The target was an HTH arsR-type domain-containing protein.

Target sequence: MNVTTNRSQAIESAIESLDGTFFKALCEPPRVAVLKRVMQLGRADVTAIAADLPQERSVVSRHLQVLLDAGIVRATKVGRQMFYEVDGPAIVKRLEDILHHTKSIALLCCPGGSR

Starting minibinder sequence: SSKPERQLFKLIEILEIWLKGVKTGEFDEKRLKKLIKEAEYSPKIAKRILKWHKELKEIAKEFKKANQ

Modelled complex:
């Protein structure tokens, strides 16, 4: 492999890591609208979140699942209801993991060559 | 020292700005813009970084409200 190509591939790989699950979850306007409702309501179930959105309940539920998988919200079951809220600690953890991964790429790319 | 190398280390500094911003609500806007300029990111990458910065600021803003 060419050293110059590896360095260019390393920055592209780091950007692709950022454009993964976490940041992709934030790029769709309908999903951001769902997230904003969660933040406005605090802790809420799907019915409450969907009440003032133009999207059907099933679509809102799908967006919440994407946000859950991305670590932006967390879900708590209370009886038969599932409640969602922003998960601040998980957001911090995800950013820490992305930072750690990016530093690892830099170590592999740029210390004068790997063996 | 090379351009890709500089871009990668500037990205690390940007991530540190974001981590601090989400934790504290304070984002160093001047430093972020300076890092983007110094890194000489392509327009495509610069737009993605600025978009992500905007979304993180919005999340941190609402997060601070929720903790009141």
């Amino acid at each position: 492999m060419n050293v110059t190509t590896n360095r260019s591939q390393a920055i592209e790989s780091a950007i692709e890591s950022l454009d993964g699950t976490f940041f992709k979850a934030l790029c769709e306007p309908p999903r951001v609208a769902v997230l904003k409702r969660v933040m406005q309501l605090g802790r809420a179930d799907v019915t409450a979140i969907a009440a003032d959105l133009p999207q059907e309940r099933s679509v809102v539920s799908r967006h919440l699942q994407v946000l859950l998988d991305a670590g932006i919200v967390r879900a708590t079951k209370v009886g038969r209801q599932m409640f969602y809220e922003v998960d601040g600690p998980a957001i911090v953890k995800r950013l820490e993991d992305i930072l750690h991964h990016t530093k690892s790429i830099a170590l592999l790319c740029c210390p004068g060559g790997s063996r | 020292s090379s351009k890709p190398e500089r871009q990668l280390f500037k990205l690390i500094e940007i991530l540190e700005i974001w981590l601090k911003g989400v934790k504290t609500g304070e984002f160093d806007e001047k430093r972020l813009k300076k890092l983007i300029k110094e890194a000489e990111y392509s327009p495509k990458i610069a737009k993605r970084i600025l978009k992500w910065h905007k979304e993180l600021k919005e999340i941190a803003k609402e997060f601070k409200k929720a903790n009141q």

Every structure and every effect on binding described here was predicted by computation, not measured.

The first variant changed V to I at position 22, in helix 1 of the binder, and its predicted binding was weaker. Both side chains rested against target L95, so the extra carbon of isoleucine found no new partner. Elsewhere, binder I59 picked up a contact with target M39. The contacts did not explain the decline, although the site may suit the smaller branched residue. V22 was retained.

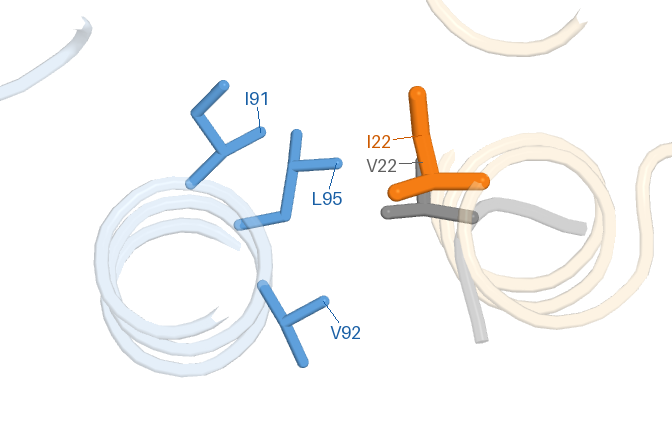
V to I at position 22, with the old side chain in gray, the new one in orange and target I91, V92 and L95 in blue. These views use one predicted model apiece and draw its polar contacts as dashes; a bond that most other predictions lack is treated as absent in the text.

Mutating E to M at position 5, near the start of helix 1, gave a variant predicted to bind far more weakly than the parent sequence. The glutamate had touched target C110, in the loop that follows a target helix. Methionine kept that contact and also reached target A106 and C109. Broader nonpolar contact was therefore not enough, which suggested that the charge or polarity of glutamate mattered more here.

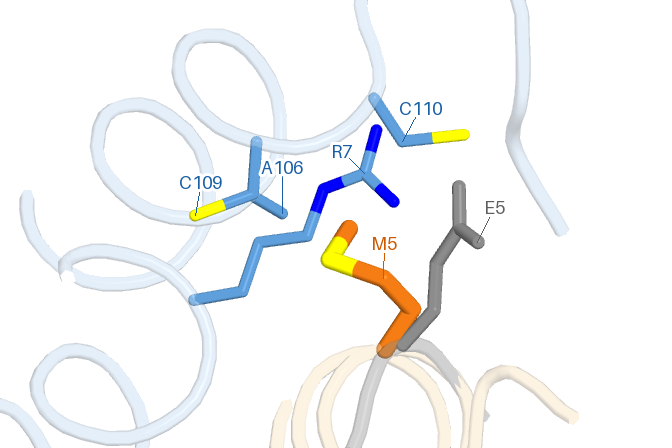
E to M at position 5, shown with target R7, A106, C109 and C110.

In helix 3, L to Y at position 56 was predicted to be severely damaging. The leucine had lain against the aromatic pair F22 and F23 of the target. The tyrosine variant could not be modelled reliably, so there were no new contacts to compare. A larger, rigid ring carrying a hydroxyl may have fitted poorly against this nonpolar surface, and leucine stayed.

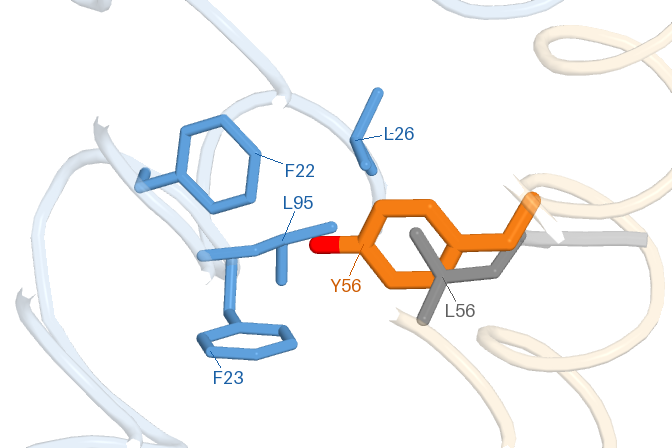
L to Y at position 56, shown with target F22, F23, L26 and L95.

The next variant, L to M at position 11 in helix 1, left predicted binding about the same. Leucine had contacted target I15, L18 and T102, whereas methionine kept only L18. Binder Q7 and L8 lost contacts with target I11 and I105, respectively, while binder P4 gained target I11 and binder E55 gained target V32. These shifts may have offset one another around a side chain that was still hydrophobic. The mutation was not carried forward.

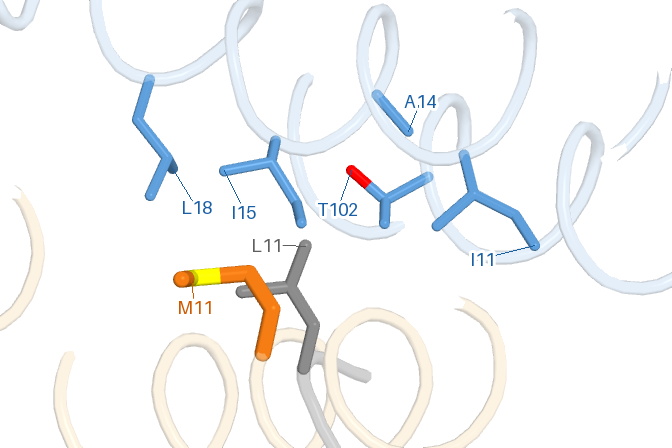
L to M at position 11, among target I11, A14, I15, L18 and T102.

With L to A at position 8, also in helix 1, the design was predicted to bind worse. Leucine had spanned two target helices, touching I11 on one and I105, A106 and C109 on the other. Alanine reached only I11. The neighbouring binder residues Q7 and F9 also lost their respective contacts with target I11 and A106. A methyl group was probably too small to fill the space between the helices.

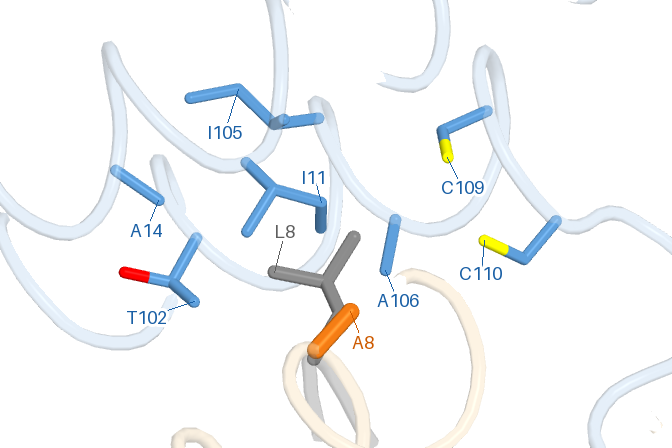
L to A at position 8, with target I11, A14, T102, I105, A106, C109 and C110.

A variant carrying E to D at position 5 was inferior to the parent sequence by the score. Aspartate preserved the negative charge and the contact with target C110, and it formed a salt bridge with target R7. Farther away, binder L15 lost target L18 and binder I59 gained target M39. The local contacts did not account for the result, and they showed that a new salt bridge need not improve the prediction. Glutamate was kept.

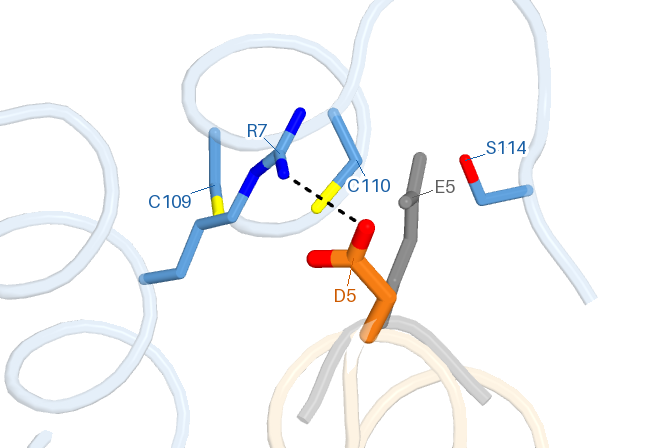
E to D at position 5, shown with target R7, C109, C110 and S114.

Predicted binding was also weaker after K to R at position 23, at the far end of helix 1. Like lysine, arginine lay against target V92 and paired with target E96. Binder E5 gained a hydrogen bond to the backbone of target S114, binder I59 gained target M39, and binder L15 lost target L18. No clear cause emerged from these contacts, but keeping the positive charge did not make the two residues interchangeable.

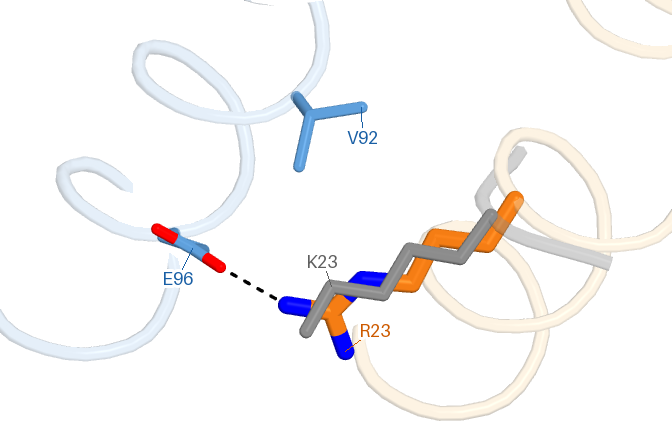
K to R at position 23, beside target V92 and E96.

Position 5 was then changed from E to L, and the variant was predicted to bind much worse. Its modelled placement was too uncertain to show what replaced the contact between glutamate and target C110. Methionine and leucine had both cost far more than aspartate, a pattern consistent with a preference for an acidic side chain near the positively charged target R7.

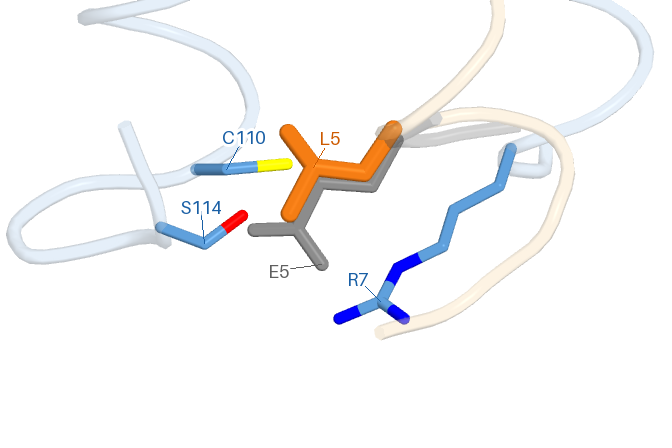
E to L at position 5, shown with target R7, C110 and S114.

The mutation L to A at position 19, in helix 1, was predicted to be damaging. Leucine had rested against target E96, whose side chain offers nonpolar carbons below its charged tip. Alanine only grazed target L95 and E96. Once again, binder L15 lost target L18 and binder I59 gained target M39. The likeliest explanation was that the shortened side chain no longer sat snugly against the target helix.

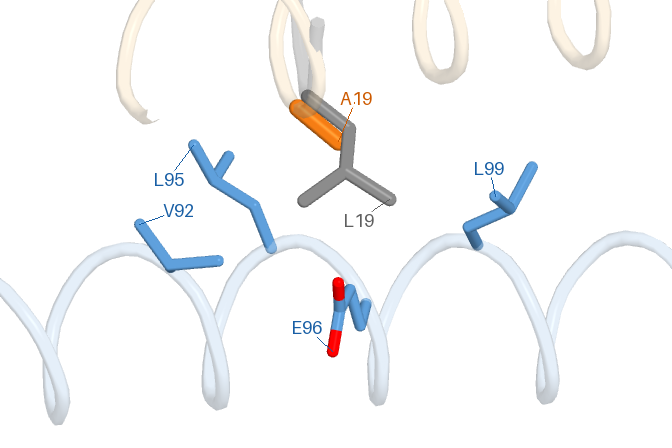
L to A at position 19, with target V92, L95, E96 and L99.

Changing I to M at position 12, midway along helix 1, weakened predicted binding. Both residues contacted target T102 and K103, and nothing changed elsewhere, so the contacts offered no explanation. The compact, branched isoleucine may have presented a better shape than the more flexible methionine. The starting design remained the parent sequence.

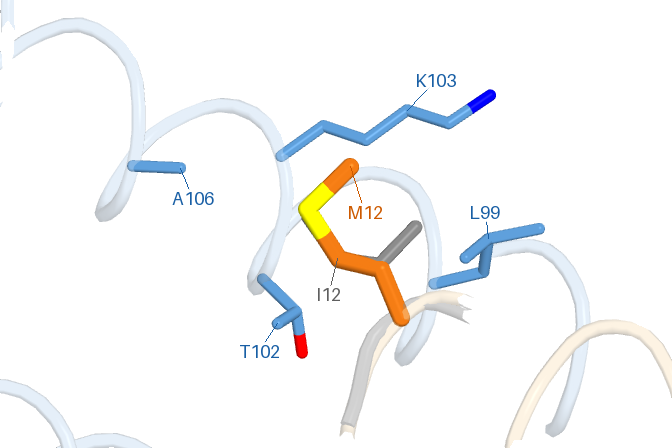
I to M at position 12, with target L99, T102, K103 and A106.

The variant with E to R at position 55, in helix 3, was predicted to bind more tightly. Glutamate had simply leaned against target L26. Arginine kept that contact and added a hydrogen bond to the L26 backbone, while binder L15 lost its contact with target L18. Arginine can donate hydrogen bonds to a backbone carbonyl, which a charged glutamate cannot do. This may have contributed to the gain, although the mutation also reversed the charge and lengthened the side chain. The R55 variant became the parent sequence.

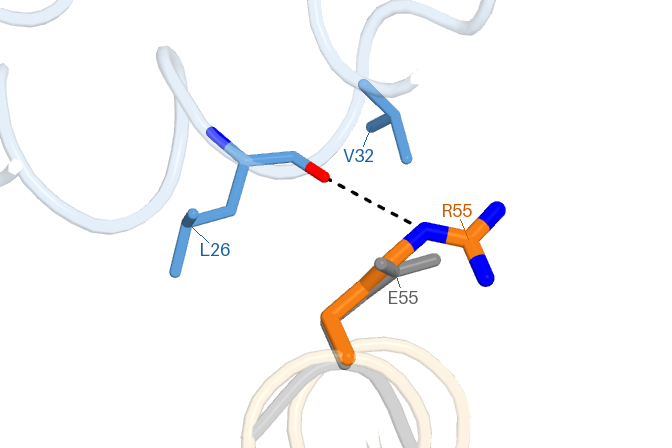
E to R at position 55, beside target L26 and V32.

On this background, F to W at position 9 in helix 1 was predicted to be tolerated, with no clear gain or loss. Phenylalanine had touched target A106 and S114, whereas tryptophan touched A106 and R115. The larger ring thus held the same helical contact and traded one residue of the target's terminal loop for another. Either aromatic residue appeared to serve, and F9 was retained.

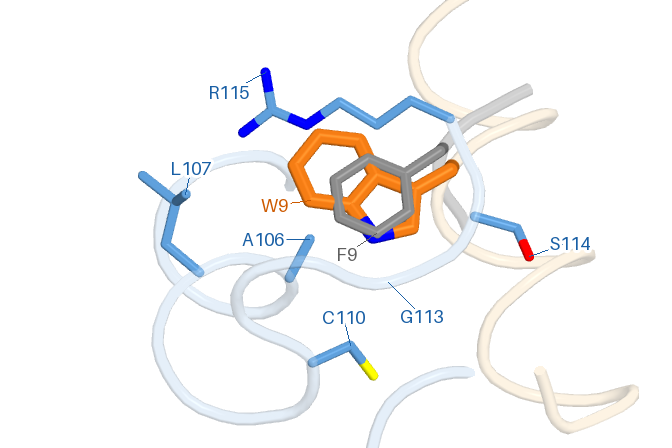
F to W at position 9, with target A106, L107, C110, G113, S114 and R115.

The variant with L to Q at position 8 was comparable to the parent sequence by the score. Leucine's contacts with target I11, I105, A106 and C109 gave way to glancing ones with target A10, I11, A14, T102, A106 and C110. Binder S2 also lost a hydrogen bond to target R7, and binder F9 lost target S114. The neutral outcome was not evident from these losses. Because alanine had fared worse on the earlier background, side-chain length may have mattered more here than strict hydrophobicity. Leucine remained in place.

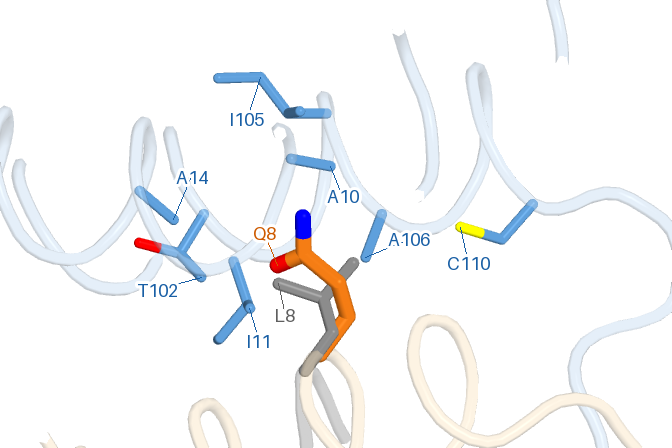
L to Q at position 8, among target A10, I11, A14, T102, I105, A106 and C110.

For W to I at position 52, in helix 3, predicted binding was stronger. Tryptophan had contacted target L18, D19 and F23, and isoleucine kept the two hydrophobic partners while leaving the charged D19. Helix 1 adjusted as well: binder W18 gained target L18, binder F9 gained target C110, and binder P4 moved from target R7 to I11. Binder S2 lost its hydrogen bond to target R7, and binder Q7 lost target I11. The smaller aliphatic residue may have let both helices settle more favorably around the hydrophobic patch. I52 joined R55 in the parent sequence.

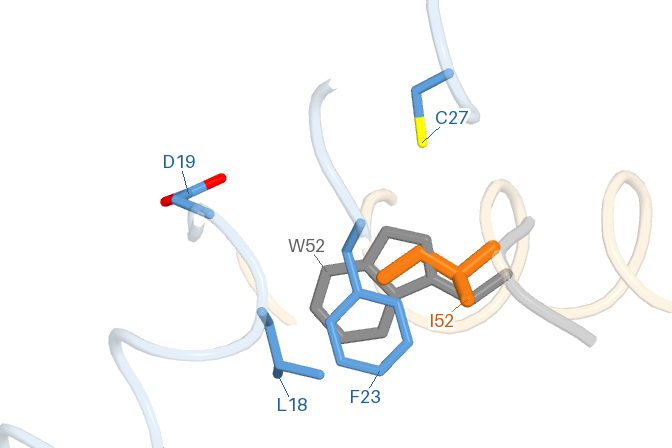
W to I at position 52, with target L18, D19, F23 and C27.

Farther along helix 3, I to L at position 59 made little difference to predicted binding. Leucine preserved the isoleucine's contacts with target L35 and M39 and added target I91, while binder F9 lost target S114. This nonpolar patch seemed to accept either isomer, and the added contact brought no evident benefit. I59 was kept.

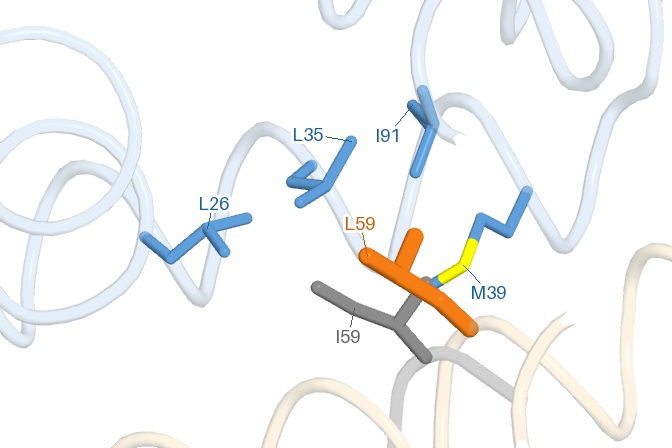
I to L at position 59, with target L26, L35, M39 and I91.

The mutation E to D at position 5, now made alongside I52 and R55, left predicted binding essentially unchanged. In this parent sequence, glutamate already formed a salt bridge with target R7 and touched target C110. Aspartate held the salt bridge but lost C110. The same mutation had been unfavorable in the starting design, so its effect appeared to depend on how the rest of the binder sat against the target. E5 was retained.

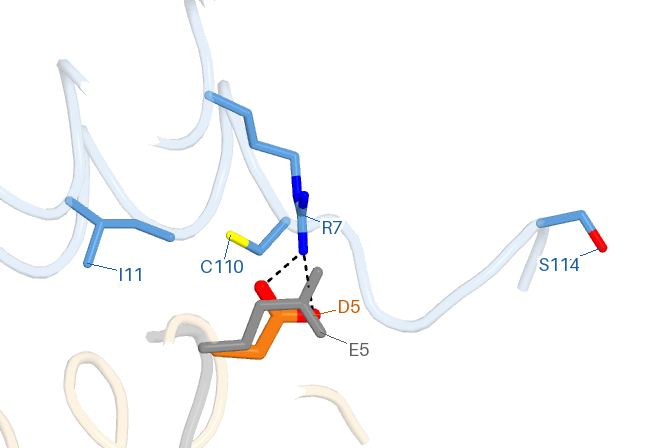
E to D at position 5, shown with target R7, I11, C110 and S114.

The best design overall combined E to R at position 55 with W to I at position 52. It was predicted to bind far better than the starting design, and its interface was modelled with confidence.

Final sequence: SSKPERQLFKLIEILEIWLKGVKTGEFDEKRLKKLIKEAEYSPKIAKRILKIHKRLKEIAKEFKKANQ

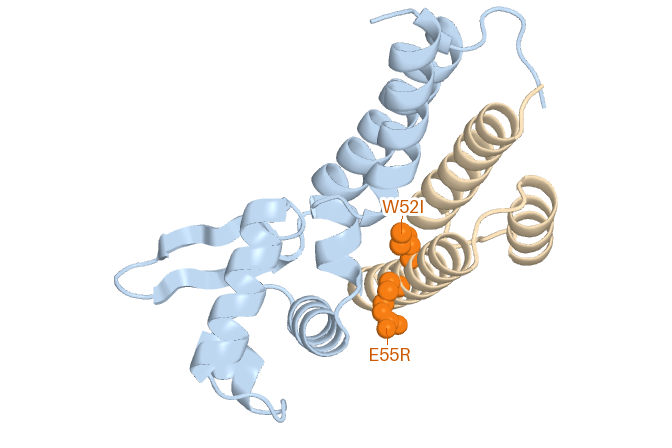
The whole final complex, with the target in pale blue, the binder in pale orange and the mutated side chains I52 and R55 as orange spheres.

Taken together, the predictions favored a binder that laid two largely hydrophobic helical faces on the target, with charged residues alongside. On helix 1, L8, L11, I12, L15, L19 and V22 covered the target surfaces from I11 to L18 and from L95 to A106, while W18 met target L18 and F23. Positions 8 and 19 appeared to need more bulk than alanine, although position 8 accepted glutamine. Isoleucine was preferred to methionine at position 12, and valine to isoleucine at position 22, whereas position 11 tolerated methionine and position 9 tryptophan. Binder E5, E16 and K23 formed salt bridges with target R7, K103 and E96, respectively. An acidic residue was favored at position 5 and lysine over arginine at position 23, while positions 15, 16 and 18 were never varied.

On helix 3, the predictions favored a compact aliphatic residue at position 52 against target L18 and F23, either isoleucine or leucine at position 59 against target L35 and M39, and arginine at position 55. In the final model R55 lay against target L26 and V32 without its earlier backbone hydrogen bond, so its reach or charge may have mattered as much as that bond. Binder R48 and E58, neither of them varied, paired with target D19 and K36. The changes the predictions most strongly disfavored were methionine or leucine at position 5 and tyrosine at position 56.